The binder covers a helical face of a DUF4164 domain-containing protein from Hyphomicrobiales, a surface where aliphatic side chains lie among acidic and other polar ones. It is an antibody Fv, with heavy (HC) and light (LC) chains each numbered sequentially; residues without a chain label belong to the target. All structures and changes in binding here are computed, not measured.

Target: MAGTRTLSEIEARIGIIQDNIRQLIEQATATSGAESEALVSDRIAQQTEELERLTHERDALAKKTS

Starting design: VH: QVQLVQSGAEVKKPGSSVKVSCKASGGSISSSFISWVRQAPGQGLEWMGWIIPIVGSTNYAQKFQGRVIITADESSNTAYMELNSLKSEDTAVYYCAKLLSGYGTDSPGLGVWAFGIWGQGTMVTVSS VL: DIVLTQTPLSLPVSLGDQASISCRSSQSLVNIIGDTRLHWYLQKPGQSPKLLIYKASNRASGVPDRFSGSGSGTDFTLKISRVEAEDLGVYFCSQGLRYSSFTFGAGTKLELK

Co-folded model of the target and the binder:
Amino acid sequence: MAGTRTLSEIEARIGIIQDNIRQLIEQATATSGAESEALVSDRIAQQTEELERLTHERDALAKKTS
Amino acid sequence: QVQLVQSGAEVKKPGSSVKVSCKASGGSISSSFISWVRQAPGQGLEWMGWIIPIVGSTNYAQKFQGRVIITADESSNTAYMELNSLKSEDTAVYYCAKLLSGYGTDSPGLGVWAFGIWGQGTMVTVSS
Amino acid sequence: DIVLTQTPLSLPVSLGDQASISCRSSQSLVNIIGDTRLHWYLQKPGQSPKLLIYKASNRASGVPDRFSGSGSGTDFTLKISRVEAEDLGVYFCSQGLRYSSFTFGAGTKLELK
């Protein structure tokens, strides 16, 4: 059974998602086009939702250890 | 729940600049898209741009490109919108708004690109 | 840019009436995974807009059951089953299909006869 994630593991995942969002925004700016922009919009939305999920998980875990 | 409180009304002369603040409480804005939307008296809504503070990336509506600067200060949990070279046509109420993600709704999934939480608005009057 | 056309621009009602507001988009608002990116806002007099319906048919938190949204593709409808005084104001549809462009309809003013 996988154990509970540590704060360090959650924060590492948050960092990855932040980098993904930055890259998606830079990719769209560099390539510009209706198809690329629509695709990037959906991918940014996906990553932002995951970022919010991870942020809530981090906060919940930090509260547990106090 | 996140709440957005904006700075007070401004009266400006043509050719000057204005900077409006949007302070969040009840949650961090770092991982959220914060947008600015304006409404001229008796008119509809017009999107100006957004920032995602943790990345520092911005995107501006083509109409405002070159005149608008959107920034954020994560330590104070505040976003800012600066509009330069003001004209009388820039007289409007300026709103900040947080984009809704799918997280925290009963409809989990990809984000929705909707303006979920709005500030109270800041009236900017440009007159000579 | 995606143009949103609302009809009617003014909708006089009596309290208790059913009201229906239309929003038509110049392009399909369905994204690549099948989600509809059409949203509705209510702006009451002297207030900021508030999100009412997202993704065409989902009520935002705290929005009463008398509000419903429907439609897909390019044609959308907001209905109020029994208008109450607190429902008066201007209704805007909005689209968020792409991260670089967000547009609004001109608004429909719901007002007493």

## Round 1: HC I52N + HC L110I

The HC I52N + HC L110I form is predicted to perform far worse than the starting design. Originally, HC I52 in CDR-H2 grazes I21 and I25, while HC L110 in CDR-H3 packs on Q46 and hydrogen-bonds through its backbone to E49. The variant has no reliable pose. A polar amide beside two isoleucines could be costly, but the two changes cannot be separated.

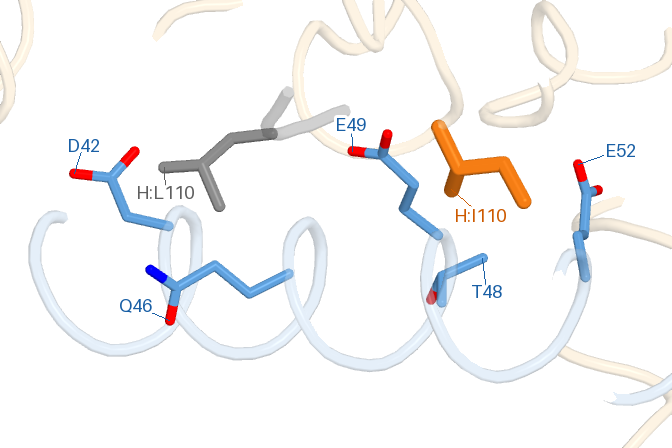
HC L110I near D42, Q46 and E49, with the variant laid onto the earlier pose, the old side chain gray, the new one orange and target residues blue. These views use one predicted model apiece and draw its polar contacts as dashes; the text counts only contacts that most of the models share.

## Round 2: LC S100G

Given LC S100G, the binder is expected to bind much as before. The CDR-L3 serine hydrogen-bonds to E37, whereas glycine makes no steady contact. Elsewhere, HC W113 gains a hydrogen bond to S41 and LC Y99 trades E37 for I25. The serine's bond seems dispensable or compensated, and the starting design stays.

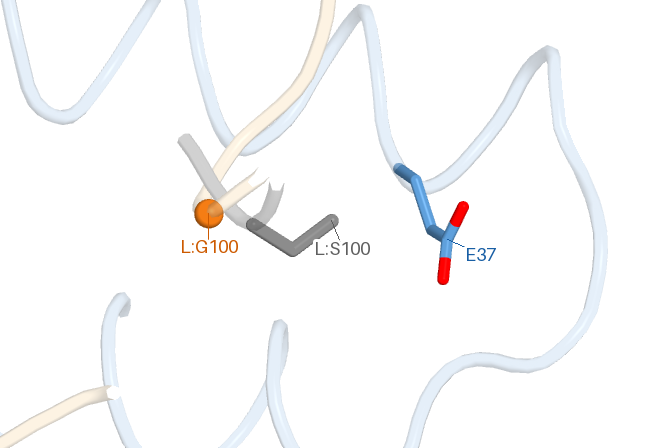
LC S100G beside E37.

## Round 3: HC S101T

Carrying HC S101T, the Fv is predicted to be a stronger binder than the starting design. Threonine keeps this CDR-H3 position's hydrogen bond to E52 and adds packing on T48 and E49. Its extra methyl group plausibly fills space against the helix without sacrificing the hydroxyl. This becomes the best design so far.

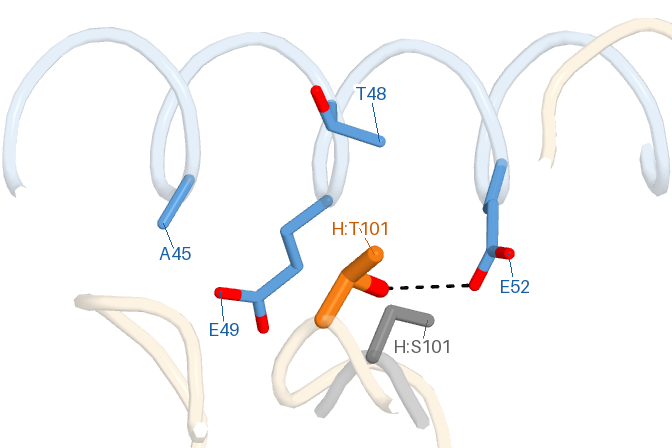
HC S101T with A45, T48, E49 and E52.

## Round 4: HC V55D

The HC V55D form is expected to fare far worse than the best design so far. The CDR-H2 valine packs on I21 and R22, and with aspartate no convincing pose emerges. Although R22 might look like a salt-bridge partner, the position probably needs nonpolar packing, and a carboxylate against I21 would be expensive to desolvate.

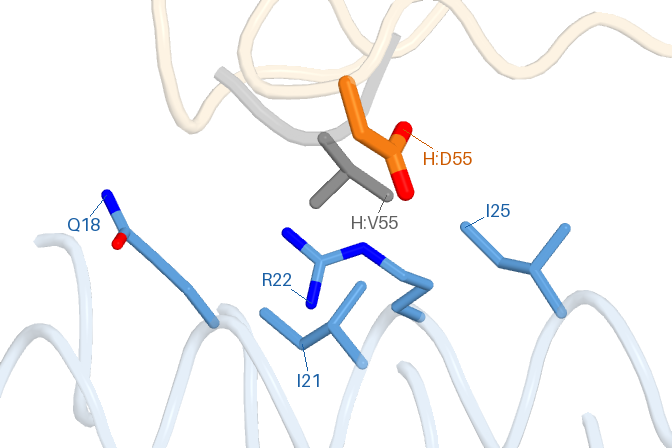
HC V55D among Q18, I21, R22 and I25.

## Round 5: HC G102P + LC R98K

With HC G102P + LC R98K, the binder is predicted to bind far worse. HC G102 in CDR-H3 only brushes E49, but LC R98 in CDR-L3 packs on A34, E37 and A38 and hydrogen-bonds to the A34 backbone. The variant cannot be placed with confidence. Proline may distort its loop, or lysine may be a poor substitute for the broad guanidinium group. Neither change is kept.

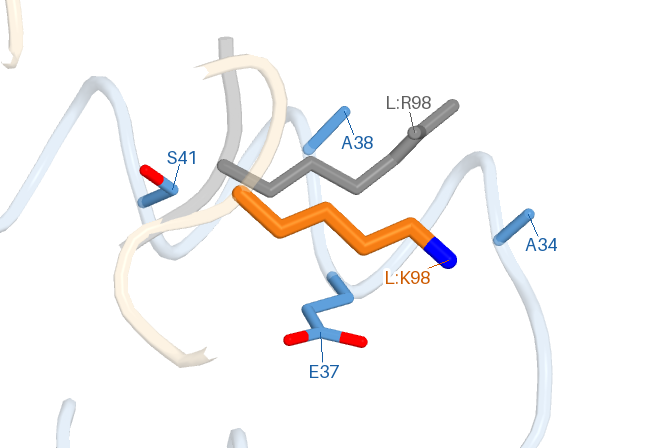
LC R98K with A34, E37, A38 and S41.

## Round 6: HC L110G + LC Y99F

Carrying HC L110G + LC Y99F, the Fv is modelled as a stronger binder than the best design so far. The CDR-L3 ring still packs on A28, E37, S41 and I44, though its backbone hydrogen bond moves from S41 to E37. HC 110 is marginal both before and after, but neighbouring HC G111 gains a backbone hydrogen bond to D42. HC T101 shifts from T48 and E49 onto A45, and HC K98 loses its salt bridge with E52.

Shedding the hydroxyl may suit the ring's partly nonpolar site, or glycine may let CDR-H3 resettle; this round cannot say which. Both changes carry forward.

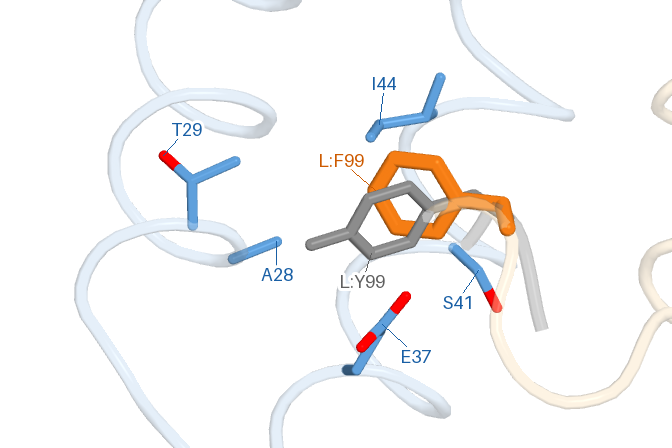
LC Y99F against A28, E37, S41 and I44.

## Round 7: LC N31K

Against the target, the LC N31K form is predicted to outperform the best design so far. The CDR-L1 asparagine packs on A38. Lysine preserves that contact and adds a salt bridge with D42, while LC L97 also comes onto A38. A long chain ending in a positive charge seems well matched to an alanine one helical turn from an aspartate. The lysine is kept.

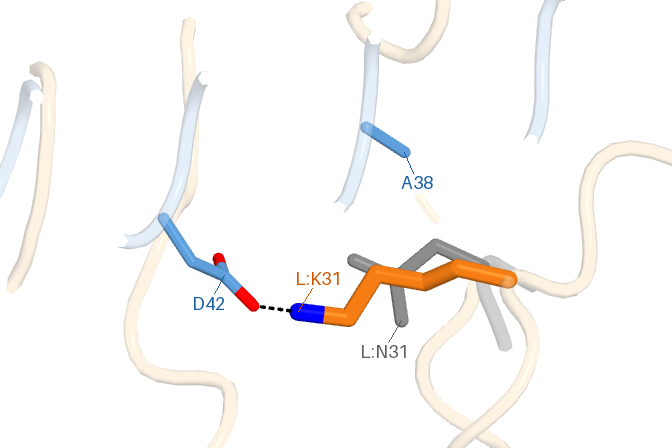
LC N31K with A38 and D42.

## Round 8: LC F99N

Given LC F99N, the binder is predicted to bind worse. Of the phenylalanine's four packing partners, asparagine retains only S41, and the backbone hydrogen bonds from LC 99 and LC S100 to E37 disappear. A small polar side chain apparently cannot span the surface between A28 and I44, so phenylalanine stays.

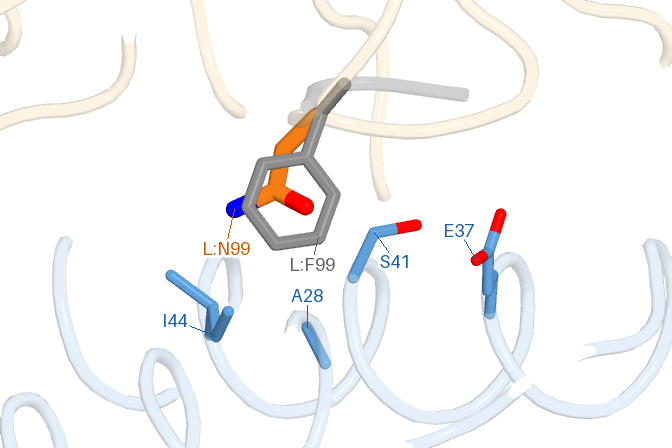
LC F99N with A28, E37, S41 and I44.

## Round 9: HC G102R

Carrying HC G102R, the Fv is expected to bind no differently from the best design so far. Glycine lies at the fringe of A45, while arginine reaches E49 and forms a salt bridge. Desolvating and ordering a long side chain may cancel what that pairing earns. The change is not adopted, but it shows that this position accepts more than glycine.

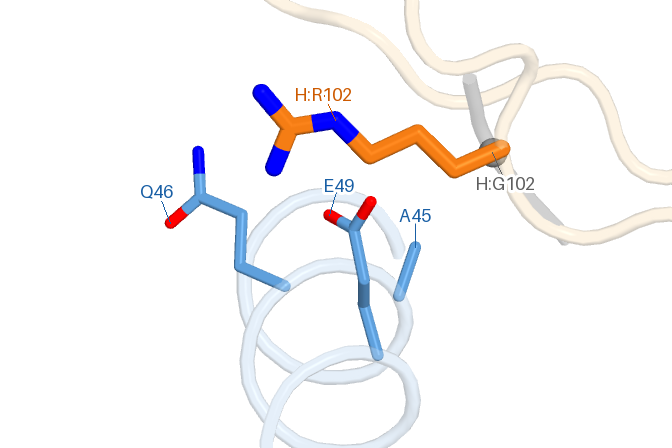
HC G102R near A45, Q46 and E49.

## Round 10: HC S31R + HC F33L

The HC S31R + HC F33L form is predicted to perform far worse than the best design so far. Both positions lie in CDR-H1, where the serine packs on L51 and the phenylalanine on I25 and I44. The variant yields no trustworthy pose. Arginine may crowd its site, or leucine may fail to bridge the two isoleucines; either could be responsible.

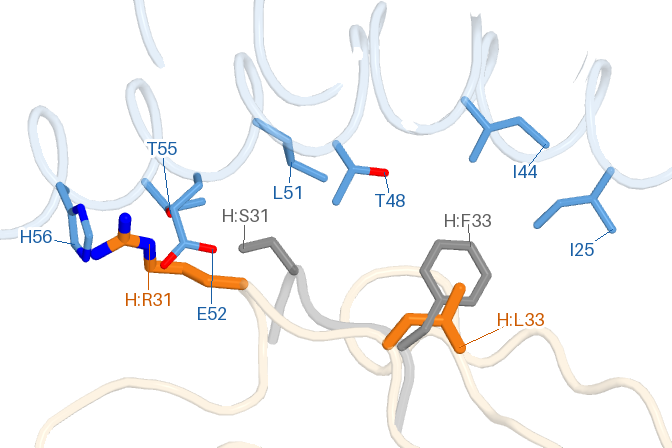
HC S31R + HC F33L near I25, I44, L51 and E52, with the variant laid onto the earlier pose.

## Round 11: HC S57N + LC F99V

With HC S57N + LC F99V, the binder is expected to bind worse. In CDR-H2, asparagine packs on I25, which the serine hardly reached. The LC valine holds S41 and I44 but loses A28 and E37. The HC change is untested alone, but together with round 8 this suggests that LC 99 needs a ring's reach as well as nonpolar character. Both changes are dropped.

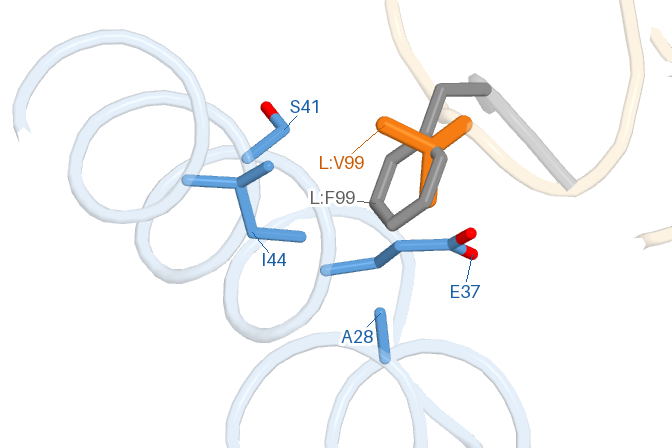
LC F99V with A28, E37, S41 and I44.

## Round 12: HC I54M

Carrying HC I54M, the Fv is computed to be a stronger binder than the best design so far. This CDR-H2 position keeps its backbone hydrogen bond to Q18 and its packing on L51, while exchanging side-chain contact with Q18 for T55. The longer, unbranched methionine presumably fits further along the helix than isoleucine can. It carries forward.

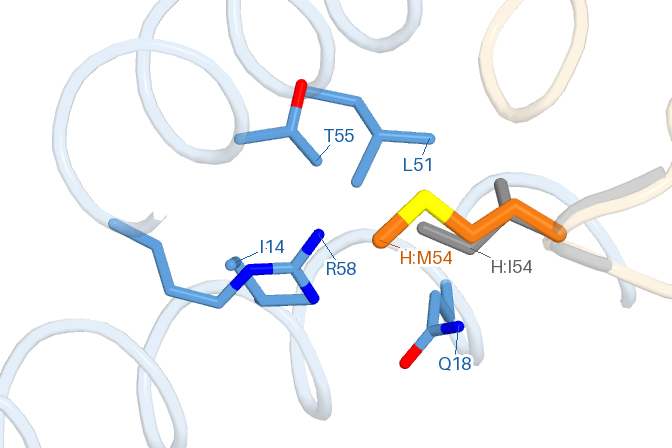
HC I54M among I14, Q18, L51, T55 and R58.

## Round 13: HC S31P

The HC S31P form is predicted to perform far worse than the best design so far. Proline packs on L51 and E52 just as serine does, so local contacts do not explain the drop. The losses are distant: the LC R98 salt bridge with E37, and packing of LC K31 on D42 and LC L97 on A38. Proline may constrain CDR-H1 enough to shift the whole Fv.

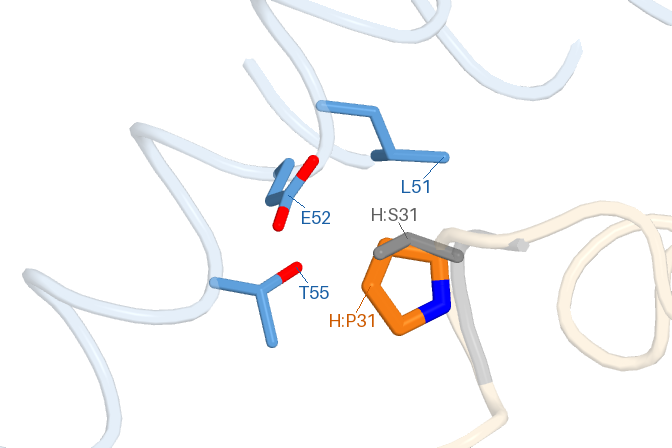
HC S31P with L51, E52 and T55.

## Round 14: HC F33I

Given HC F33I, the binder is expected to bind far worse. Isoleucine packs on T48 and gives up both I25 and I44. Some contacts appear elsewhere, including the HC K98 salt bridge with E52, but HC G111, LC R37 and LC R98 lose polar interactions with D42, S41 and E37, respectively. The ring seems to set how the Fv sits, and it stays.

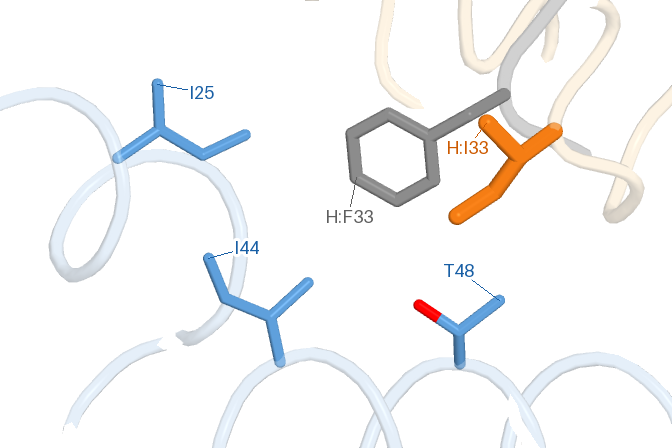
HC F33I with I25, I44 and T48.

## Round 15: HC G110L

Carrying HC G110L, the Fv is predicted to bind about as well as the best design so far. Glycine and the restored leucine both merely skim D42, and glycine is retained. This indifference suggests that LC Y99F supplied the gain in round 6, although the background has changed since.

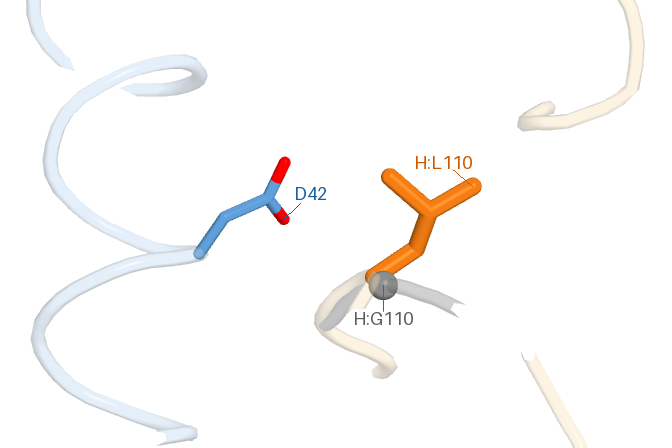
HC G110L near D42.

## What the target wants

The best design overall comes from round 12 and carries HC I54M + HC S101T + HC L110G + LC N31K + LC Y99F. It is predicted to bind far better than the start, with a confidently modelled interface.

Final design: VH: QVQLVQSGAEVKKPGSSVKVSCKASGGSISSSFISWVRQAPGQGLEWMGWIIPMVGSTNYAQKFQGRVIITADESSNTAYMELNSLKSEDTAVYYCAKLLTGYGTDSPGGGVWAFGIWGQGTMVTVSS VL: DIVLTQTPLSLPVSLGDQASISCRSSQSLVKIIGDTRLHWYLQKPGQSPKLLIYKASNRASGVPDRFSGSGSGTDFTLKISRVEAEDLGVYFCSQGLRFSSFTFGAGTKLELK

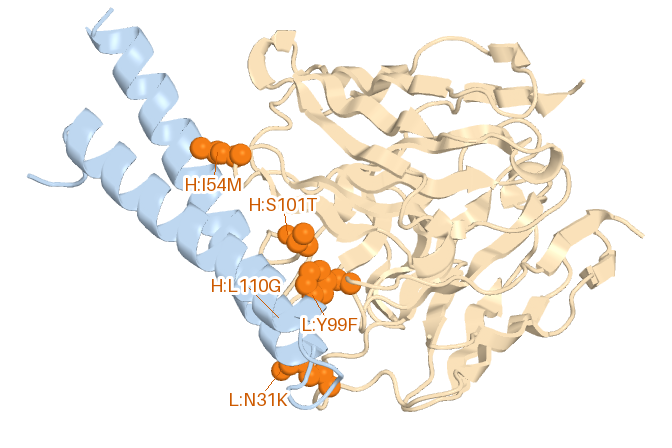
The whole final complex, with the target pale blue, the binder pale orange and side chains that differ from the start as orange spheres.

The predictions favor an aromatic centre, with phenylalanine at HC 33 bridging I25 and I44, and another at LC 99 spanning A28 to I44. HC W50 and HC W113 pack alongside, though neither was varied. Around this centre, the predictions favor valine at HC 55 against I21, a long flexible methionine at HC 54 reaching L51 and T55, and threonine at HC 101, which ends up on A45.

Positive charge is favored at LC 31, where lysine joins LC R37 in pairing with D42, and LC R98 pairs with nearby E37. An added salt bridge to E49 brings no predicted benefit, and the changes tried singly at LC 100 and HC 110 matter little. The predictions argue against smaller replacements for either phenylalanine, aspartate at HC 55 and proline in place of the serine at HC 31.